Nanobody design against a Rhodospirillales STAS domain-containing protein

The target was a STAS domain-containing protein from Rhodospirillales.

Target sequence: MQAAERTYPVDVPGVGHFVFRKRLIRDQIRIQAEAVRITGGPTDDPDLKDISLAMATLIVLIKEAPAGWNVEYLDPLDRDVSAELWKVFGALRVAEDRFRGGA

Starting nanobody, numbered sequentially along the chain: QVQLVESGGGSVQAGGSLRLSCAASGNIDGILAMGWFRQAPGKEREGVAALGTLFDRTYYADSVKGRFTVSLDNAKNTVYLQMNSLKPEDTALYYCAASEDYYQGEVLIPENYDYWGQGTQVTVSA

Predicted starting complex, target first:
């Protein structure tokens, strides 16, 4: 058994229970590389930049997700399901802020 | 619950400027979008300017592009609308709104917003 990895358990309203990994410097490098992979190269489209970074962050940092939930398979034609990406990403940001601010 | 309080409305001559403020308070951690909407007498409420809170991405109605600027001060949880080169057609009741959902590309649609302020009047005289 490897040394315990620091994690943030988070319940995301309307979506389910997640466990996120604590972001390390190596994860930031992985996130940048993954965002470029998702777009197939650099892009000037601000919407594509935002969604690719959000997707990349979740791909790298989610340790556990609800059964069948995968950021890469969210149905873009279902507005509520597509909005789940942003809810989960936002919840990660809140959890990371609490961890850094926690005593 | 989220409370939104607008300020900065008033009367100004055409060509003038105003800055609207919207202070957000309450349980704001889940807010993913904030924006400004307006309603002139006899018209439907329309989106003016909005932003997503996660990436500071801004969106504008065509009628205000280049004249209005929306911004967010995260430390104060306050959204601003800087309105320059005002026209009589900008006369309306201006509302601040916030949403717990973010619909990329649809941030100027009033039906996507959960929380609303009371509105502040902007009047632009010829």
């Amino acid at each position: 058994m490897q040394a315990a990895e620091r994690t943030y358990p988070v319940d995301v309203p309307g979506v389910g229970h997640f466990v996120f990994r604590k972001r390390l410097i190596r994860d930031q490098i992985r996130i940048q590389a993954e965002a470029v992979r998702i777009t197939g190269g650099p892009t000037d489209d601000p919407d594509l930049k935002d969604i690719s970074l959000a997707m990349a962050t979740l791909i790298v940092l989610i340790k556990e997700a609800p059964a069948g939930w995968n950021v890469e398979y969210l149905d873009p034609l279902d507005r509520d399901v597509s909005a789940e990406l942003w809810k989960v990403f936002g919840a990660l940001r809140v959890a990371e802020d609490r961890f850094r601010g926690g005593a | 619950q989220v409370q939104l309080v607008e300020s900065g409305g008033g009367s100004v001559q055409a060509g003038g400027s105003l800055r609207l403020s919207c202070a957000a308070s309450g349980n704001i951690d889940g807010i993913l979008a904030m924006g400004w909407f307006r309603q002139a007498p006899g018209k439907e409420r329309e989106g003016v300017a909005a932003l997503g809170t996660l990436f500071d991405r801004t969106y504008y109605a065509d009628s205000v592009k280049g004249r209005f600027t929306v911004s967010l001060d995260n430390a104060k949880n306050t959204v601003y609308l800087q309105m320059n080169s005002l026209k009589p057609e900008d006369t309306a009741l201006y509302y601040c709104a916030a949403s717990e959902d973010y619909y990329q590309g649809e941030v100027l649609i009033p039906e996507n917003y959960d929380y609303w302020g009371q509105g502040t009047q902007v009047t632009v005289s010829a």

All structures and binding effects described here came from computational prediction, not from laboratory measurement.

The first mutant, D29L+Q104H, was predicted to bind far worse than the starting design, which stayed as the baseline. In the nanobody's CDR1, D29 had formed a salt bridge with target R98 and rested on V94. In CDR3, Q104 had hydrogen-bonded to the backbone of target D47 and packed against D47 and W86. The mutant could not be placed reliably on the target. Leucine cannot form a salt bridge, and histidine may not reproduce glutamine's reach.

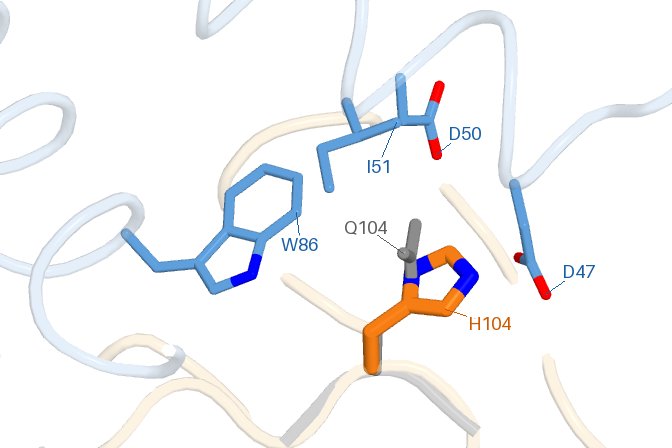
Q104H laid onto the baseline pose near target D47, D50, I51 and W86, with the old side chain gray, the new one orange and target residues blue. In every panel, a dashed line is a polar contact in that particular model; the text follows the consensus of the predictions, so the two can differ.

D101I+Y103L gave a large predicted loss, with no dependable binding pose. Both positions lie in CDR3, where D101 had paired with target K87 and the Y103 ring had lain against target R79 and A83. Aliphatic side chains supply neither a negative charge nor a flat face for an arginine to lie on, so either substitution could have been responsible.

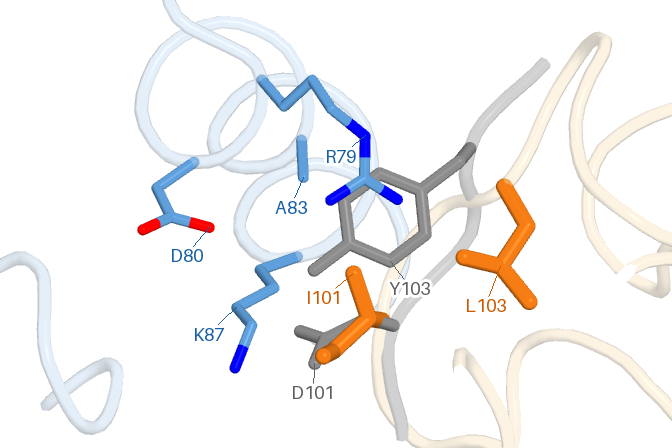
Y103L and D101I laid onto the baseline pose beside target R79, D80, A83 and K87.

F55P+E106N was predicted to weaken binding greatly, and its position on the target was uncertain. F55, in CDR2, had nestled among target D50, L53, W86 and F89, while E106, in CDR3, had made a salt bridge with target R79. Proline would fill little of the space left by the phenyl ring, and asparagine is shorter than glutamate and uncharged.

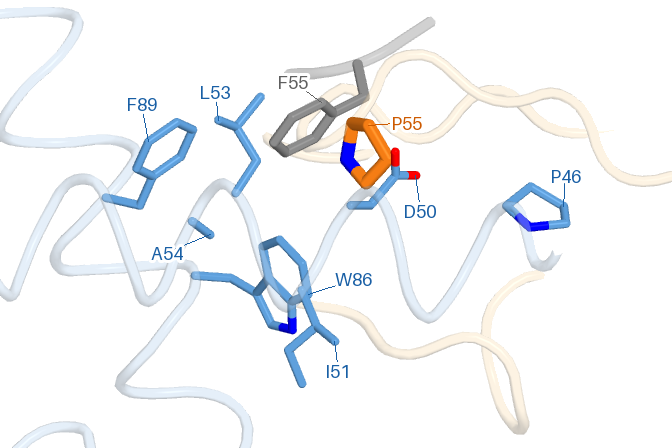
F55P laid onto the baseline pose among target D50, L53, W86 and F89.

L54I+Y103Q was also predicted to bind much worse. Nanobody L54, in CDR2, had touched target F89 and G90 and made a backbone hydrogen bond to R93. Isoleucine branches closer to the backbone and might fit differently, while glutamine removed the ring that had covered target R79 and A83. With no reliable pose, the cause remained open.

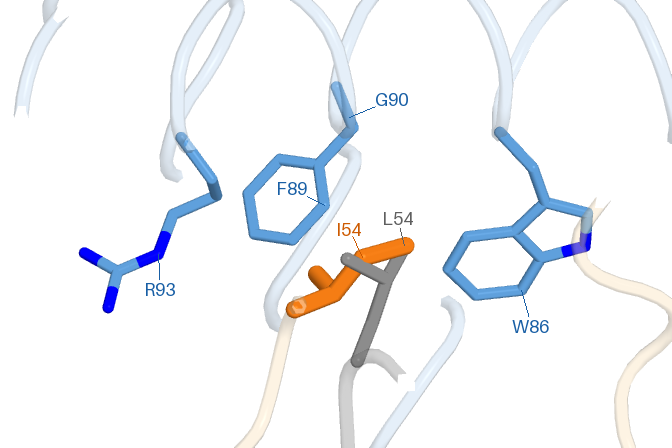
L54I beside target W86, F89, G90 and R93.

A large loss was predicted for F55H+Y103E+E106A, which likewise had no settled pose. Histidine put a smaller, more polar ring into the mostly hydrophobic site around target L53, W86 and F89. The other two substitutions removed the tyrosine and glutamate that had held target R79, and the new glutamate at 103 evidently did not compensate.

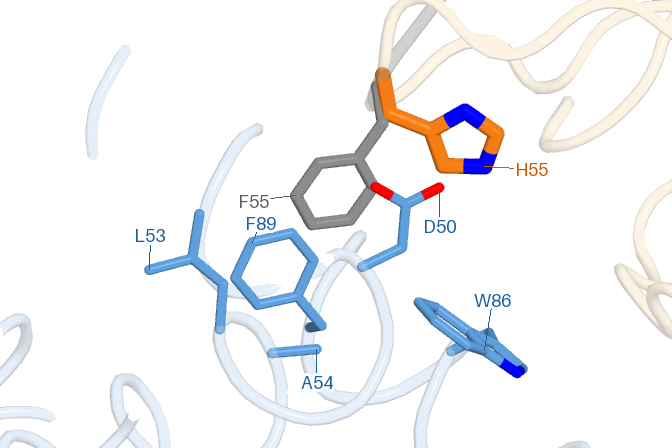
F55H laid onto the baseline pose near target D50, L53, W86 and F89.

L54F+N112D was predicted to strengthen binding and became the baseline. In CDR3, the hydrogen bond from N112 to target R79 became a salt bridge from D112, adding a complementary charge with almost no change in shape. F54 packed against target F89 and R93 but lacked leucine's G90 contact and backbone hydrogen bond, and nanobody L32 lost touch with target W86. The salt bridge was a plausible source of the gain, although it was not tested alone.

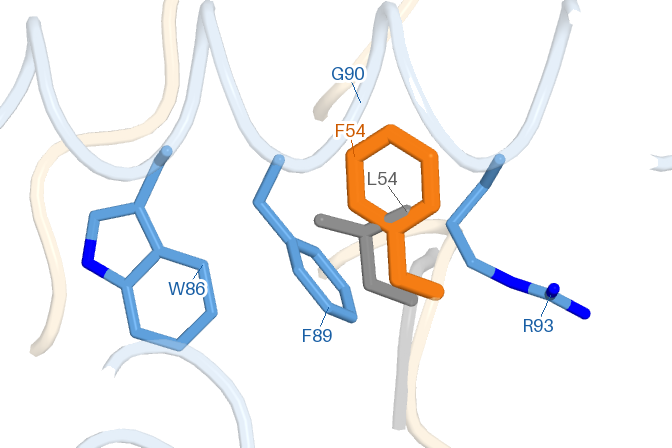
L54F beside target W86, F89, G90 and R93.

Against this new baseline, Y102F+Y103D+D112M was predicted to bind far worse and yielded no trustworthy pose. Y102, in CDR3, had packed on target W86, and phenylalanine removed only its hydroxyl. The other substitutions were more drastic, taking both the Y103 ring and the D112 charge away from target R79, and seemed the likelier causes.

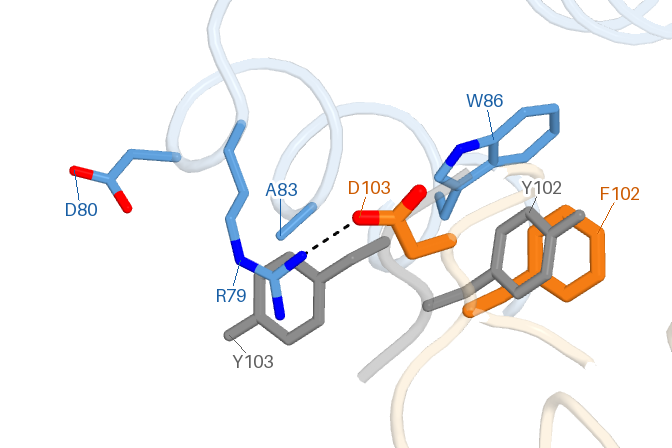
Y103D and Y102F near target R79, D80, A83 and W86.

F55Y+E106R produced a large predicted loss. F55 had contacted target D50, W86 and F89, but Y55 kept only D50, suggesting that the added hydroxyl did not suit the aromatic site. R106 lay against target R79, putting two positive charges together where there had been a salt bridge. Nanobody Y59, in CDR2, also lost its hydrogen bond and packing with target D47, while L32 picked up a contact with target G90.

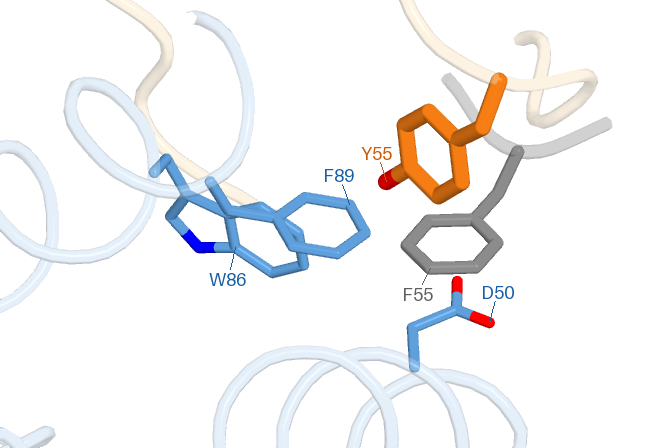
F55Y near target D50, W86 and F89.

Q104P+D112N was predicted to weaken binding sharply, leaving the pose unresolved. Proline could not replace the glutamine side chain's reach to target D47 and W86, and may have bent CDR3. D112N gave up the salt bridge to target R79, but the starting design had held its pose with asparagine there, which cast more suspicion on the proline.

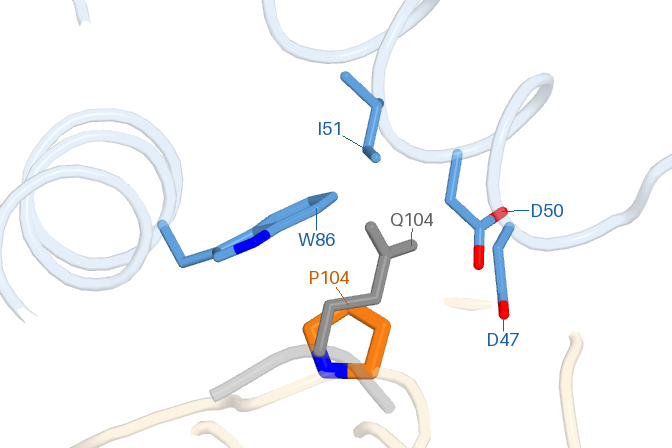
Q104P near target D47, D50, I51 and W86.

For Y102R+D112G, the prediction was again much worse binding, without a convincing pose. Arginine replaced the ring that had packed on target W86 and brought a positive charge toward a surface already carrying R79 and K87. Glycine removed the side chain that had paired with target R79. Both changes plausibly worsened the charge match.

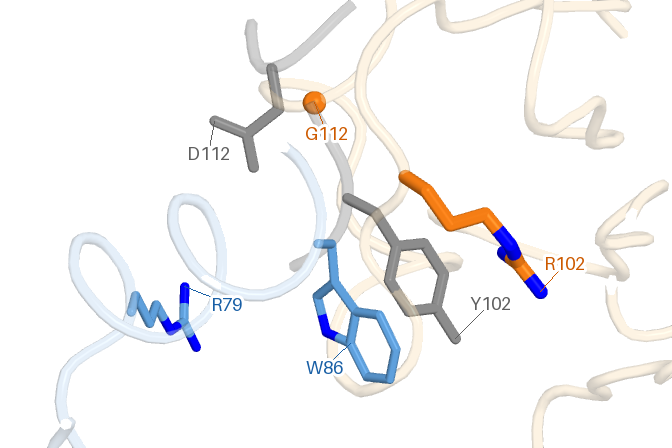
Y102R and D112G near target R79 and W86.

F55W+Y102I was predicted to bind far worse, and no clear placement emerged. Both original residues had packed against target W86. Tryptophan may have been too bulky for the space that F55 occupied between target D50, W86 and F89, while isoleucine lacked the flat ring of Y102. Keeping these positions hydrophobic was apparently not enough.

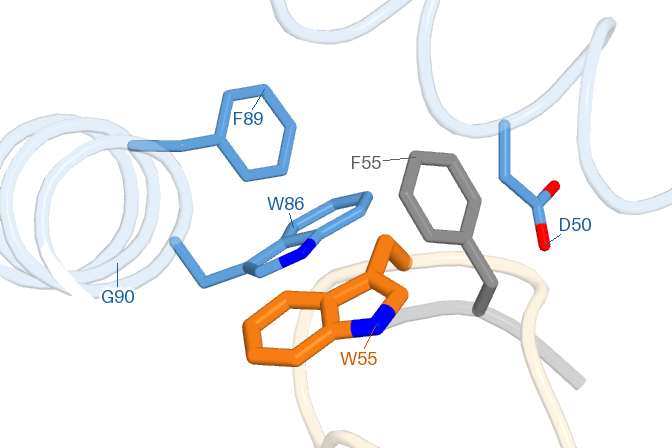
F55W among target D50, W86, F89 and G90.

M34L+F54L brought a predicted gain and was carried forward as the baseline. The restored L54 packed on target W86, F89 and G90, where phenylalanine had touched F89 and R93, and nanobody L32 regained its contact with target W86. Leucine may therefore have seated the loops better. Position 34, in CDR1, made no consistent target contact with either residue, so any contribution from it was presumably indirect.

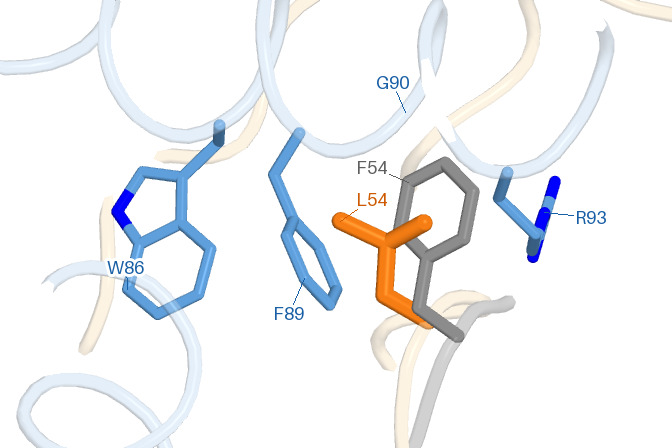
F54L beside target W86, F89, G90 and R93.

R57M+Y59H+E100Y was predicted to weaken binding greatly and gave no reliable pose. In CDR2, R57 had packed on target P46 and formed a salt bridge with D50, while Y59 had hydrogen-bonded to target D47. Methionine offers no comparable polar group, and histidine is shorter than tyrosine, so both acidic residues may have lost their partners. E100, in CDR3, had only grazed target K87.

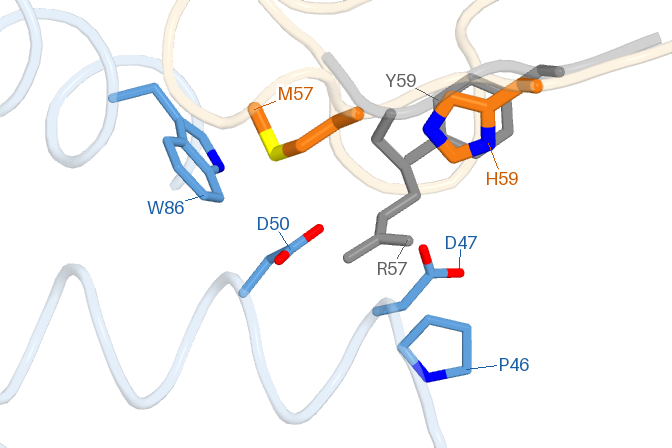
R57M and Y59H near target P46, D47, D50 and W86.

L54P+Y103Q was predicted to bind worse. P54 still packed on target W86 and F89 and gained a backbone hydrogen bond to R93, but lost G90. Q103 kept contact with target R79 and hydrogen-bonded to S82, giving up the tyrosine's packing on A83 and its hydrogen bond to D80. The salt bridge from nanobody D112 to target R79 also disappeared, suggesting that the Y103 ring had helped to position that arginine.

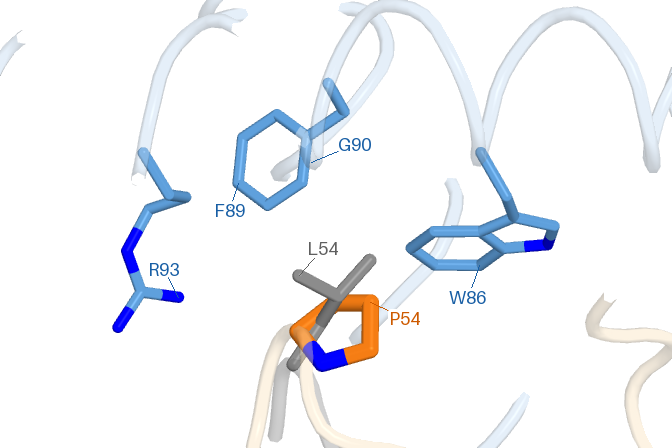
L54P beside target W86, F89, G90 and R93.

The predicted loss for L54A+S99G+D112N was large. Nanobody A54 kept target F89 and gained the backbone hydrogen bond to R93, but no longer reached W86 or G90. N112 held target R79 by a hydrogen bond instead of a salt bridge, and nanobody Q104 lost its packing on target W86. Position 99, in CDR3, had no regular target contact before or after. Thinner packing and the missing charge probably both mattered.

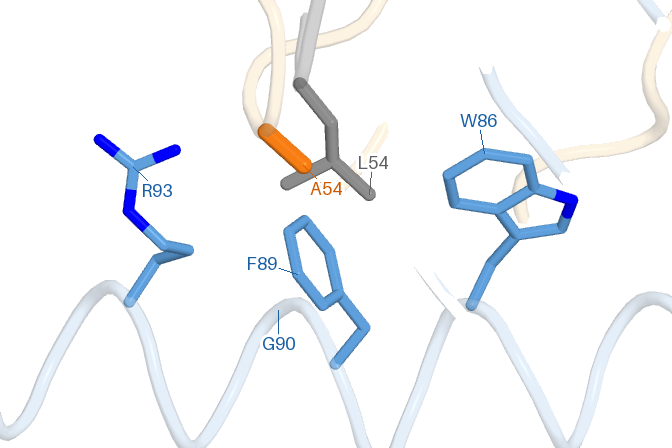
L54A beside target W86, F89, G90 and R93.

L32F+L54I was predicted to weaken binding. In CDR1, L32 had packed on target W86 and K87, whereas F32 lay on K87 and G90, away from the tryptophan. I54 touched the same target residues as leucine, W86, F89 and G90, so its contacts did not explain the loss. Nanobody Y59 lost its hydrogen bond to target D47, hinting at a shift across the interface.

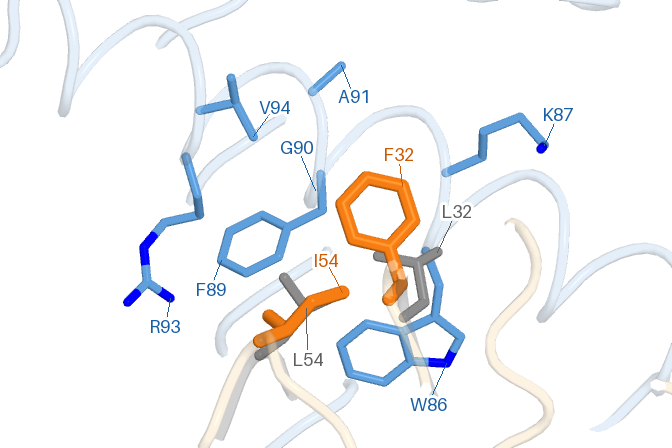
L54I and L32F near target W86, K87, F89, G90 and R93.

D56G+R57T+S99G was predicted to bind better and became the baseline. T57 hydrogen-bonded to target D50, replacing the arginine's salt bridge and its packing on target P46, and nanobody L32 lost contact with target K87. Positions 56, in CDR2, and 99 had no lasting target contacts, so the contacts alone did not account for the gain. The glycines may have eased the loop conformations, and removing D56 may have reduced repulsion from target D47 and D50.

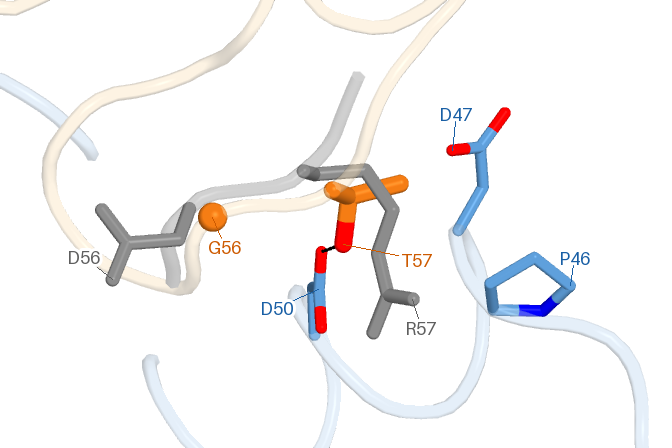
R57T and D56G near target P46, D47 and D50.

T57R+Q104R gave a large predicted loss and no dependable pose. The substitutions replaced the threonine that bonded to target D50 and the glutamine that bonded to the backbone of target D47 and packed on W86. Earlier baselines had accommodated R57, so Q104R was the stronger suspect. Despite the acidic residues nearby, arginine may have been too long for that site.

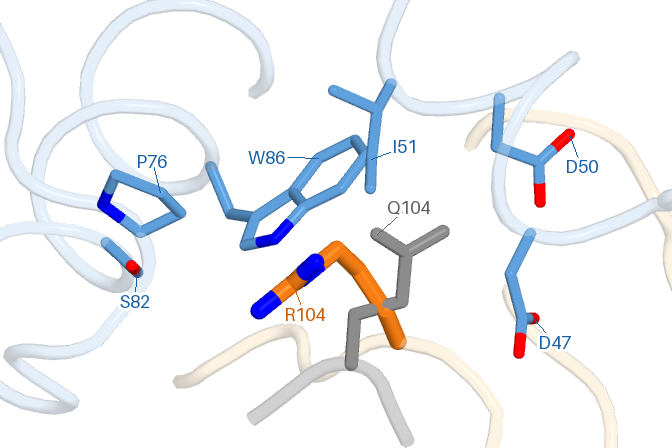
Q104R near target D47, D50, I51 and W86.

The best design overall was the baseline reached with D56G+R57T+S99G. It differed from the starting nanobody by M34L+D56G+R57T+S99G+N112D and was predicted to bind far better, with a confidently modelled interface.

Final sequence: QVQLVESGGGSVQAGGSLRLSCAASGNIDGILALGWFRQAPGKEREGVAALGTLFGTTYYADSVKGRFTVSLDNAKNTVYLQMNSLKPEDTALYYCAAGEDYYQGEVLIPEDYDYWGQGTQVTVSA

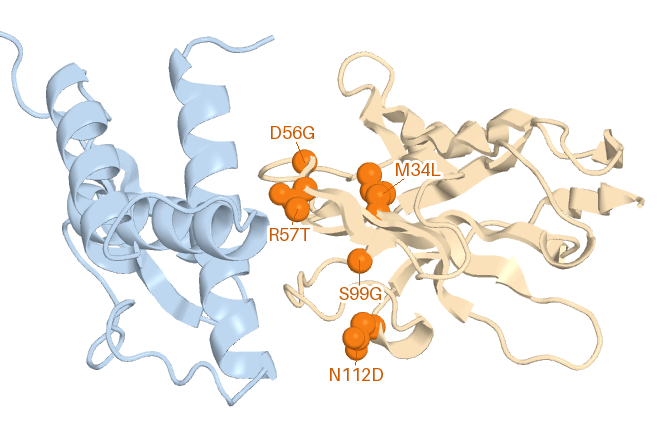
The final complex, with the target pale blue, the nanobody pale orange and side chains that differ from the start as orange spheres.

The predictions favored a closely fitted hydrophobic center around target W86 and F89. Nanobody L32, F55, Y102 and Q104 all packed on target W86, while L54 lay against target F89, G90 and R93 and made a backbone hydrogen bond to R93. Leucine was the preferred residue at 54, although phenylalanine was tolerated, and every mutant that replaced F55 or Y102 was predicted to bind much worse.

Around that center, the predictions favored acidic side chains facing the target's basic residues: nanobody D29 with target R98, D101 with K87, and both E106 and D112 with R79, which the nanobody's Y103 ring also covered. The target's acidic patch was well served by neutral hydrogen-bond donors, with nanobody T57 at target D50, and Y59 and Q104 at target D47. Leucine at 34 and glycines at 56 and 99 accompanied predicted gains without steady contacts of their own.

The changes to avoid, according to the predictions, were removing those acidic side chains, placing a positive charge beside target R79, altering the ring at 55, giving up the rings at 102 or 103, and replacing Q104. Because every mutant combined substitutions, these preferences remained inferences about the individual positions.